Scientist: The target is a type II toxin-antitoxin system RelE/ParE family toxin from Pseudonocardiaceae, possibly one domain of it: MTYSVKVLRPARKVLEKLARAQPKHAEAIEDAIEDLAEEPRPRCGKPLTGVPGVWRIRVGGYRVCYTINDGELLVLVVTISTRDDVYQMLRRYLGQ

The starting nanobody, numbered sequentially along its chain: EVQLVESGGGLVQAGGSLRLSCVASGIDIDELVIAWYRQPPGNERDWVATILGTLKAYADSVKGRFTVSRDNAKNTLYLQMNSLEPEDTATYYCWDLDSNIWGQGTLVTVSS

In silico complex, binder last:
Amino acid sequence: MTYSVKVLRPARKVLEKLARAQPKHAEAIEDAIEDLAEEPRPRCGKPLTGVPGVWRIRVGGYRVCYTINDGELLVLVVTISTRDDVYQMLRRYLGQ
Amino acid sequence: EVQLVESGGGLVQAGGSLRLSCVASGIDIDELVIAWYRQPPGNERDWVATILGTLKAYADSVKGRFTVSRDNAKNTLYLQMNSLEPEDTATYYCWDLDSNIWGQGTLVTVSS
């Protein structure tokens, strides 16, 4: 089954900045996100420790964090950040 | 330009229910990281609930009593508040994290 993929505005802004500064890295991230439509739980991905309901994949020095809704066949990309920032950003999103 | 407008506040007796609304304009609400906060009289703003796609998270003090939801067709975020207590008295705000935009707030007063 093919999932729809939606990218939240904060993550989309990161991609837009990367596309201007590091277009090769931005393309790799976009390709990895597109691949989630065919397989939202790839072998290289895992649930994010300490943030229930959030998965992550790594693309170079970046983490792509997303949620999966199997009932609606939806992947929602929540944040794209370096490994050092990802937990801080997600905890801020969740009031923690 | 993002604008958020809260409504639905009022005076309610303890044990009662209210539903708050936050209408977004200038952007589709399903593209936002958006949350409910509240400011009790004389206190700081406290986090209440966040909706992130289908993932919902709540402060411990409201868990089981409050439900956050969204209607994308109406571009509206909701907070259903049940079993209200006097300690829930506050001005309730919705917040868009990315733009750092707050609504004007809606006052909820829970009397004993």

Colleague: All structures and binding outcomes here are predictions, with no measured affinities behind them.

Scientist: Take L32F+T50D+L97P. The binder's Leu32 grazes target Leu8, its Thr50 touches Leu94 and hydrogen-bonds to Tyr93's backbone, and its Leu97 rests on Arg92 and Tyr93. Is this mutant predicted to bind more tightly than the starting design?

Colleague: No, less tightly, by prediction, and its placement is uncertain. Charge beside a hydrophobic patch could hurt, as could proline constraining CDR3, but the swaps can't be separated.

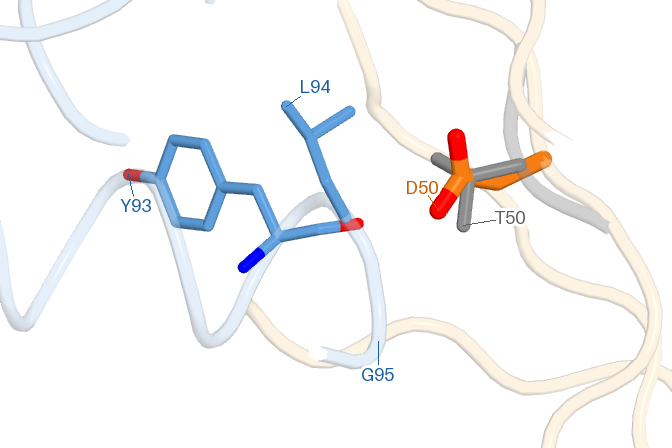
T50D overlaid on the earlier pose near target Tyr93 and Leu94, with the old side chain gray, the new orange and the target blue. Each close-up shows one of several predicted models, with close polar atoms joined by dashes; the text goes by what most predictions agree on, which may be fewer bonds.

Scientist: Would you expect L52D+L97T to loosen the hold? The binder's Leu52, in CDR2, lies against target Val78 and Tyr93, the latter also touched by its Leu97.

Colleague: Yes, it's predicted to loosen, with no reliable pose. Both swaps put smaller, polar groups beside the target's Tyr93, probably sacrificing hydrophobic contact.

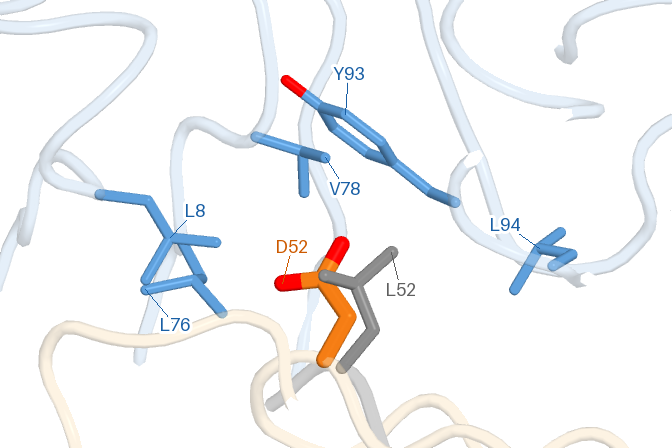
L52D overlaid on the earlier pose near target Val78 and Tyr93.

Scientist: If we introduce D98E, should the binder improve? Its Asp98, in CDR3, touches target Pro10 and forms a salt bridge with Lys13.

Colleague: Expect no meaningful change. Glutamate keeps those contacts and also pairs with target Arg9, but exposed salt bridges often add little.

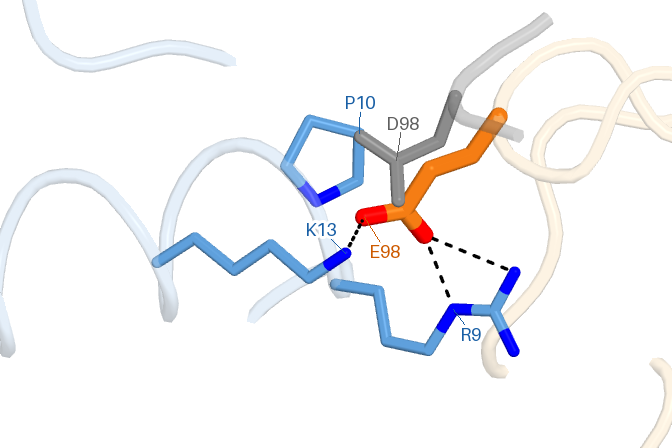
D98E beside target Arg9, Pro10 and Lys13.

Scientist: The binder's Thr54, in CDR2, leans on target Asn69. Is T54N expected to bind more tightly?

Colleague: No, about as tightly in the prediction. Its pose is doubtful, so contacts can't explain that.

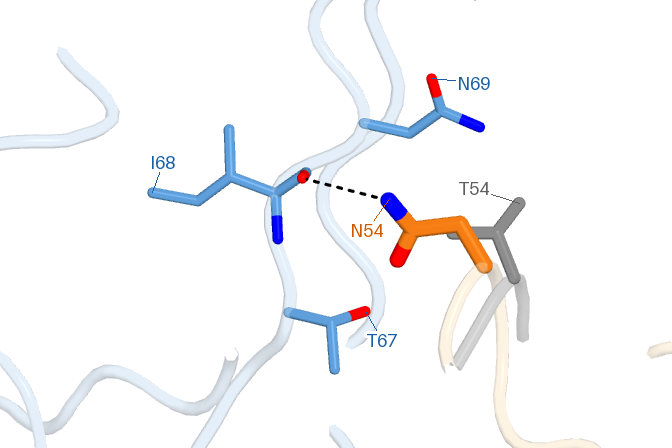
T54N near target Thr67, Ile68 and Asn69.

Scientist: Would you expect V33Y+T50K to loosen the hold? The binder's Val33, in CDR1, touches target Pro10 and Tyr93, while its Thr50 meets Tyr93 and Leu94.

Colleague: Yes, a looser hold is predicted, without a trustworthy structure. Either larger side chain might crowd the helix carrying target Tyr93.

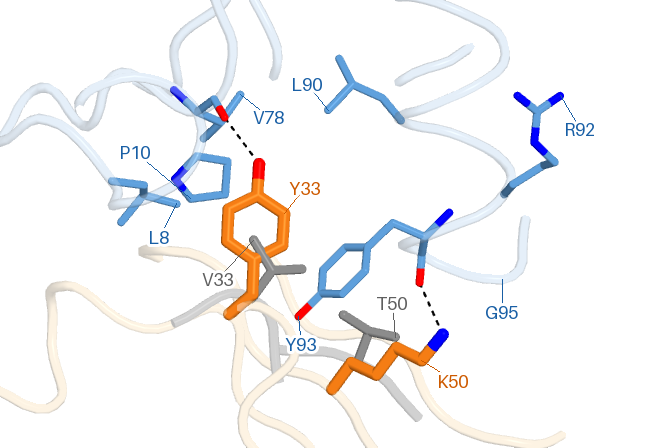
V33Y+T50K near target Pro10, Arg92 and Tyr93.

Scientist: Should L97Y improve the binder? The leucine sits against target Arg92 and Tyr93.

Colleague: Yes, expect a large improvement. Tyrosine keeps both contacts and reaches target Pro10, while the binder's Asp98 now touches Arg9. The broad ring probably spans the two target helices better. This becomes the working design.

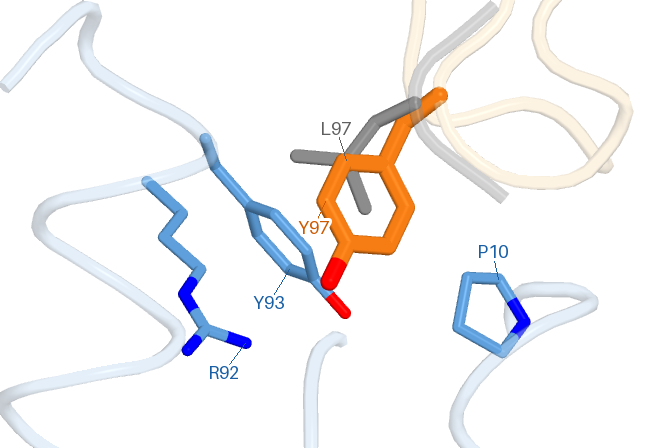
L97Y among target Pro10, Arg92 and Tyr93.

Scientist: Is L32Y+G53N predicted to bind more tightly than that? The binder's Leu32 only brushes target Leu8, and its Gly53 scarcely reaches Thr67 and Leu76.

Colleague: Yes, the prediction is tighter, so both swaps join the working design. The new Tyr32 lies against target Arg9. The new Asn53 hydrogen-bonds to target Thr67, Asn69 and Leu74's backbone, and nestles against Leu74 and Leu76. The binder's Asp28 gains a salt bridge to Lys6, though its Glu31 loses one to Arg12. Filling underused positions probably helps, but neither swap gets sole credit.

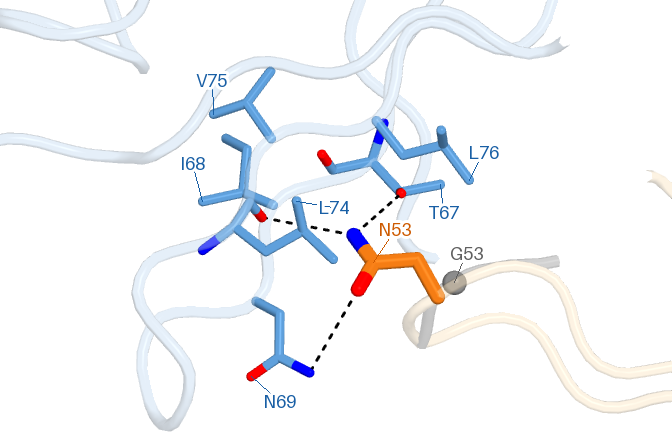
G53N beside target Thr67, Asn69, Leu74 and Leu76.

Scientist: Would you expect D30F+D98R to loosen the hold? The binder's Asp30 pairs with target Lys6, and its Asp98 with Arg9 and Lys13.

Colleague: Yes, drastically in the prediction, leaving no dependable pose. Both acids vanish and arginine faces positive charges, so poor charge matching is a likely cause.

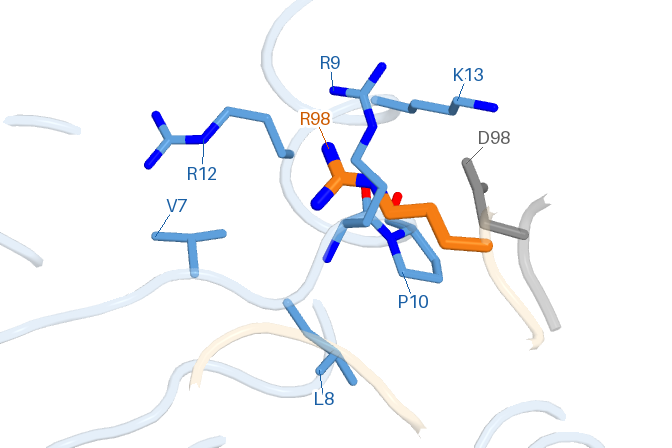
D98R overlaid on the earlier pose near target Arg9 and Lys13.

Scientist: Should V33F+N53A improve things? The binder's Val33 now touches target Leu8 and Tyr93, and its Asn53 holds those hydrogen bonds.

Colleague: No, expect a steep decline, with the binding mode unresolved. Alanine can't make side-chain hydrogen bonds, and phenylalanine may be too bulky.

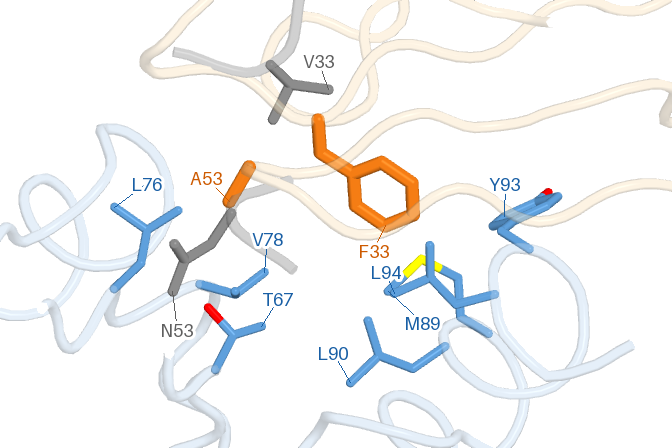
V33F+N53A near target Thr67, Leu76 and Tyr93.

Scientist: Is E31Q+T50Q+D98I predicted to bind more tightly than the working design? The binder's Glu31 touches target Lys6 and bonds backbone to backbone with Arg9. Its Thr50 rests on Leu94, and its Asp98 pairs with Arg9 and Lys13.

Colleague: No, far less tightly, as computed, and it can't be placed reliably. Glutamine could keep the backbone bond, so I suspect the lost negative charges or the longer residue at 50.

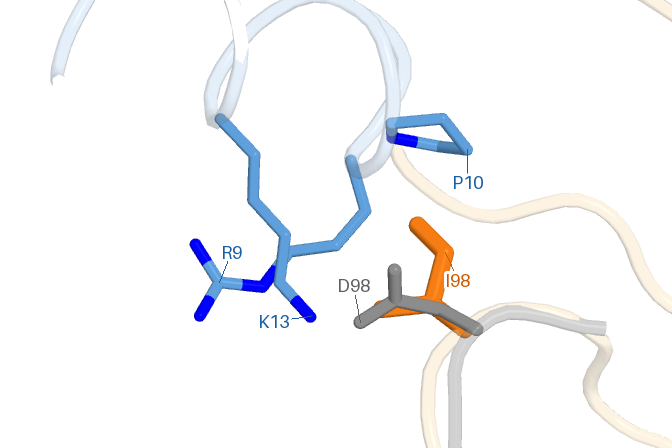
D98I overlaid on the earlier pose near target Arg9 and Lys13.

Scientist: Would you expect D28A+L52Y to loosen the hold? The binder's Asp28 pairs with target Lys6, and its Leu52 now touches Leu8 and Tyr93.

Colleague: Yes, the predicted hold is much looser and the geometry unclear. Alanine forfeits a salt bridge, and tyrosine may not fit the leucine's space.

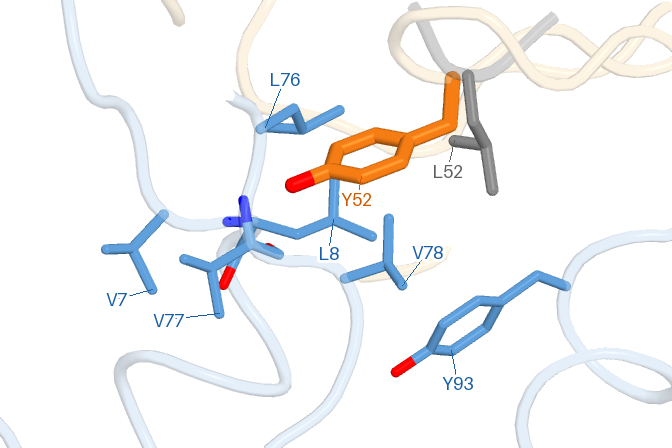
L52Y overlaid on the earlier pose near target Leu8 and Tyr93.

Scientist: Should V33L+L55V improve the binder? Its Val33 contacts target Leu8 and Tyr93, and its Leu55, in CDR2, contacts Val54 and Thr67.

Colleague: No, expect a large decline. Leu33 keeps only target Tyr93, and the shorter Val55 touches Gly53 instead of its former partners. The binder also loses its Asp28 salt bridge and Asn53's bond to target Asn69. Despite a few new contacts, the reshaped side chains seem to unsettle the fit.

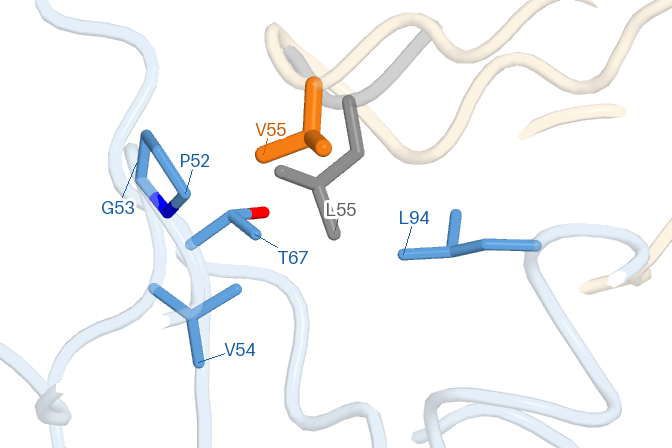
L55V near target Gly53, Val54 and Thr67.

Scientist: Is T50M+N53V expected to bind more tightly? The binder's Thr50 touches target Leu94, and its Asn53 bonds to Thr67, Asn69 and Leu74.

Colleague: No, predicted binding is far weaker, with no credible pose. Valine lacks asparagine's hydrogen-bonding amide, though methionine's length could also matter.

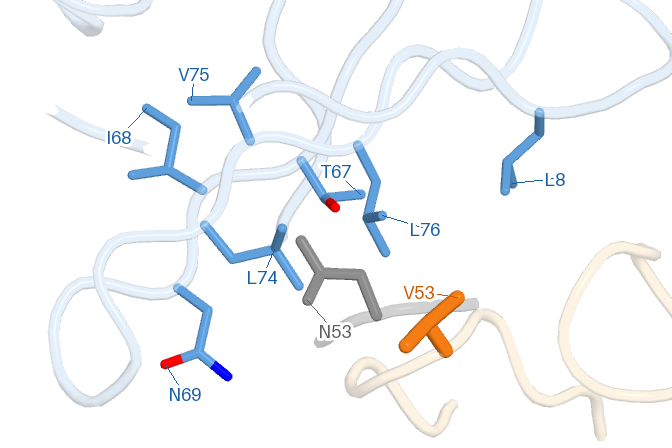
N53V near target Thr67, Asn69 and Leu74.

Scientist: Would you expect D28E+N53Y+D98F to loosen the hold? The binder's Asp28 pairs with target Lys6, its Asn53 bonds to the strands, and its Asp98 pairs with Arg9 and Lys13.

Colleague: Yes, sharply, by prediction, and the arrangement is uncertain. Glutamate keeps its charge, so the rings replacing small polar side chains are likelier culprits.

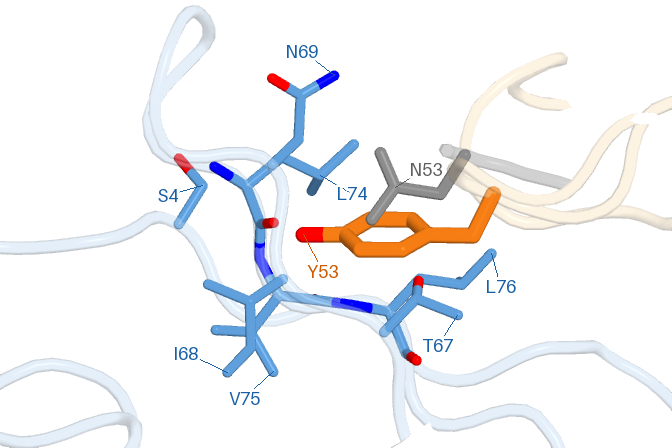
N53Y overlaid on the earlier pose near target Thr67, Asn69 and Leu74.

Scientist: Should V33I+L52M+D98E improve it? The binder's Val33 and Leu52 share target Leu8 and Tyr93, while its Asp98 pairs with Arg9 and Lys13.

Colleague: No, expect a large decline, with no firm structure to explain it. D98E alone is neutral in the starting design, but even conservative swaps may combine badly.

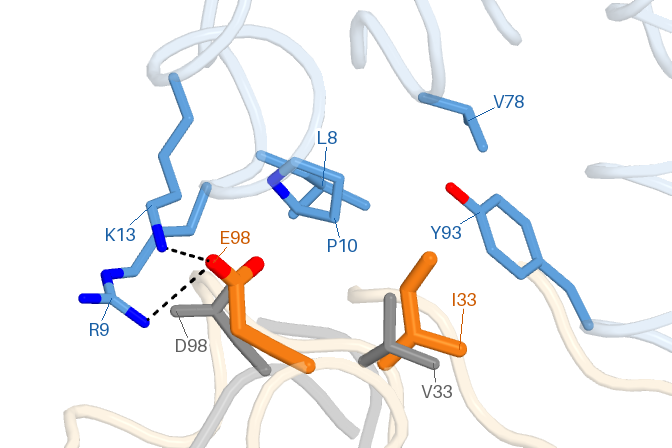
V33I+D98E near target Leu8, Arg9, Lys13 and Tyr93.

Scientist: The binder's Ala57, in CDR2, touches target Leu94. Is A57Y predicted to bind more tightly?

Colleague: No, much less tightly in the model. Tyrosine keeps Leu94, reaches target Pro52 and hydrogen-bonds to its backbone. Yet the binder's Asp28, Asp30 and Glu31 all lose contacts with target Lys6. Added bulk here may pull CDR1 away.

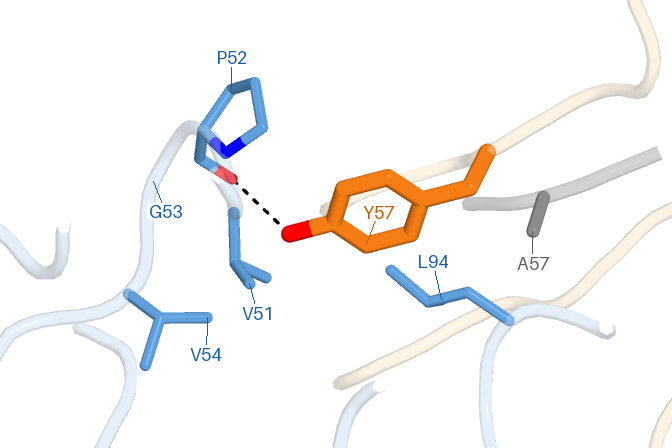
A57Y beside target Pro52 and Leu94.

Scientist: Would you expect V33F alone to loosen the hold? It replaces the valine against target Leu8 and Tyr93.

Colleague: Yes, the predicted loosening is severe. The ring trades target Leu8 for Val78 and the binder shifts. Its Glu31 gains a salt bridge to Lys6 but loses the backbone bond to Arg9, while Tyr32 leaves Arg9 and Asp28 loses its salt bridge. The ring seems too big, which could by itself explain the V33F+N53A result.

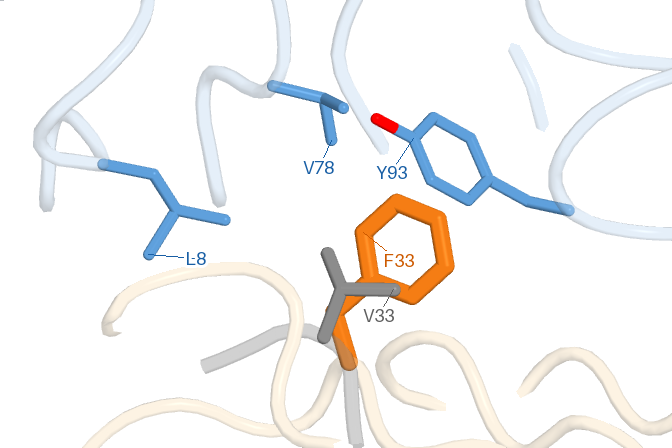
V33F near target Leu8, Val78 and Tyr93, with the old binder overlaid on the new pose.

Scientist: Should N53L improve the binder? The asparagine bonds to target Thr67, Asn69 and Leu74's backbone.

Colleague: No, expect a decline. Leucine fits against those residues, plus target Ile68 and Leu76, but makes no hydrogen bonds. Since it's similar in size, the amide's polarity probably matters.

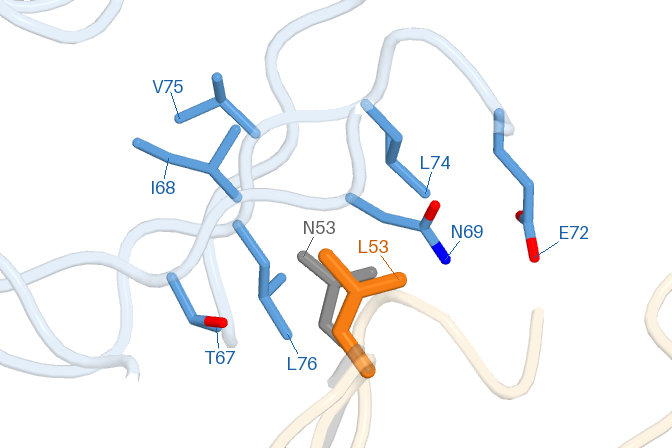
N53L among target Thr67, Asn69, Leu74 and Leu76.

Scientist: Is D30E+V33I+L52I predicted to bind more tightly? The binder's Asp30 pairs with target Lys6, and its Val33 and Leu52 touch Leu8 and Tyr93.

Colleague: Yes, it's predicted to, and all three are kept. Glu30 preserves the salt bridge, Ile33 adds target Pro10, and Ile52 adds Leu94. The binder's Thr50 now hydrogen-bonds to Leu94's backbone and its Tyr97 to Arg92 instead of resting on it, though Asn53 loses its bond to Leu74. Snugger hydrophobic packing may explain the gain. V33I also appears in a much poorer mutant, so the credit belongs to the combination.

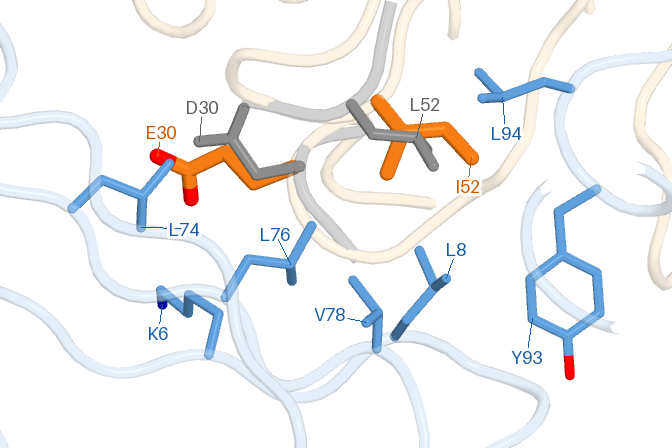
D30E+L52I near target Lys6, Leu8, Tyr93 and Leu94.

Scientist: Which design is best overall?

Colleague: That one, carrying D30E+L32Y+V33I+L52I+G53N+L97Y. It's predicted to bind far better than the start, with a confidently modelled interface: EVQLVESGGGLVQAGGSLRLSCVASGIDIEEYIIAWYRQPPGNERDWVATIINTLKAYADSVKGRFTVSRDNAKNTLYLQMNSLEPEDTATYYCWDYDSNIWGQGTLVTVSS

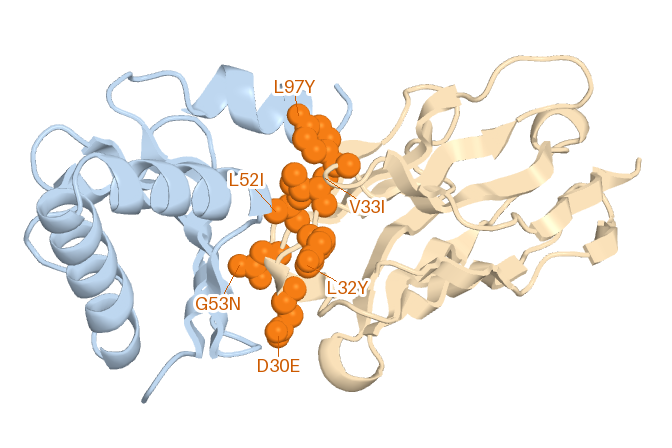
The final complex, target pale blue and binder pale orange, with side chains changed from the start as orange spheres.

Scientist: So what does this target want from a binder?

Colleague: The predictions favor compact, branched hydrophobic side chains at binder positions 33 and 52, against target Leu8 and Tyr93, with the binder's Trp47, Thr50, Leu55 and Ala57 around target Leu94. They favor tyrosine at 97, beside target Arg92 and Tyr93, and asparagine at 53, bonding to target Thr67 and Asn69. Acids at binder positions 30, 31 and 98 complement target Lys6, Arg9 and Lys13, and the binder's Tyr32 covers Arg9.

They disfavor phenylalanine at 33, tyrosine at 57 and leucine at 53. On weaker evidence from combined swaps, avoid removing those acids, charging or enlarging position 50, or putting a charge or ring at 52. A new local contact appears to be worth little if it displaces the rest of the binder.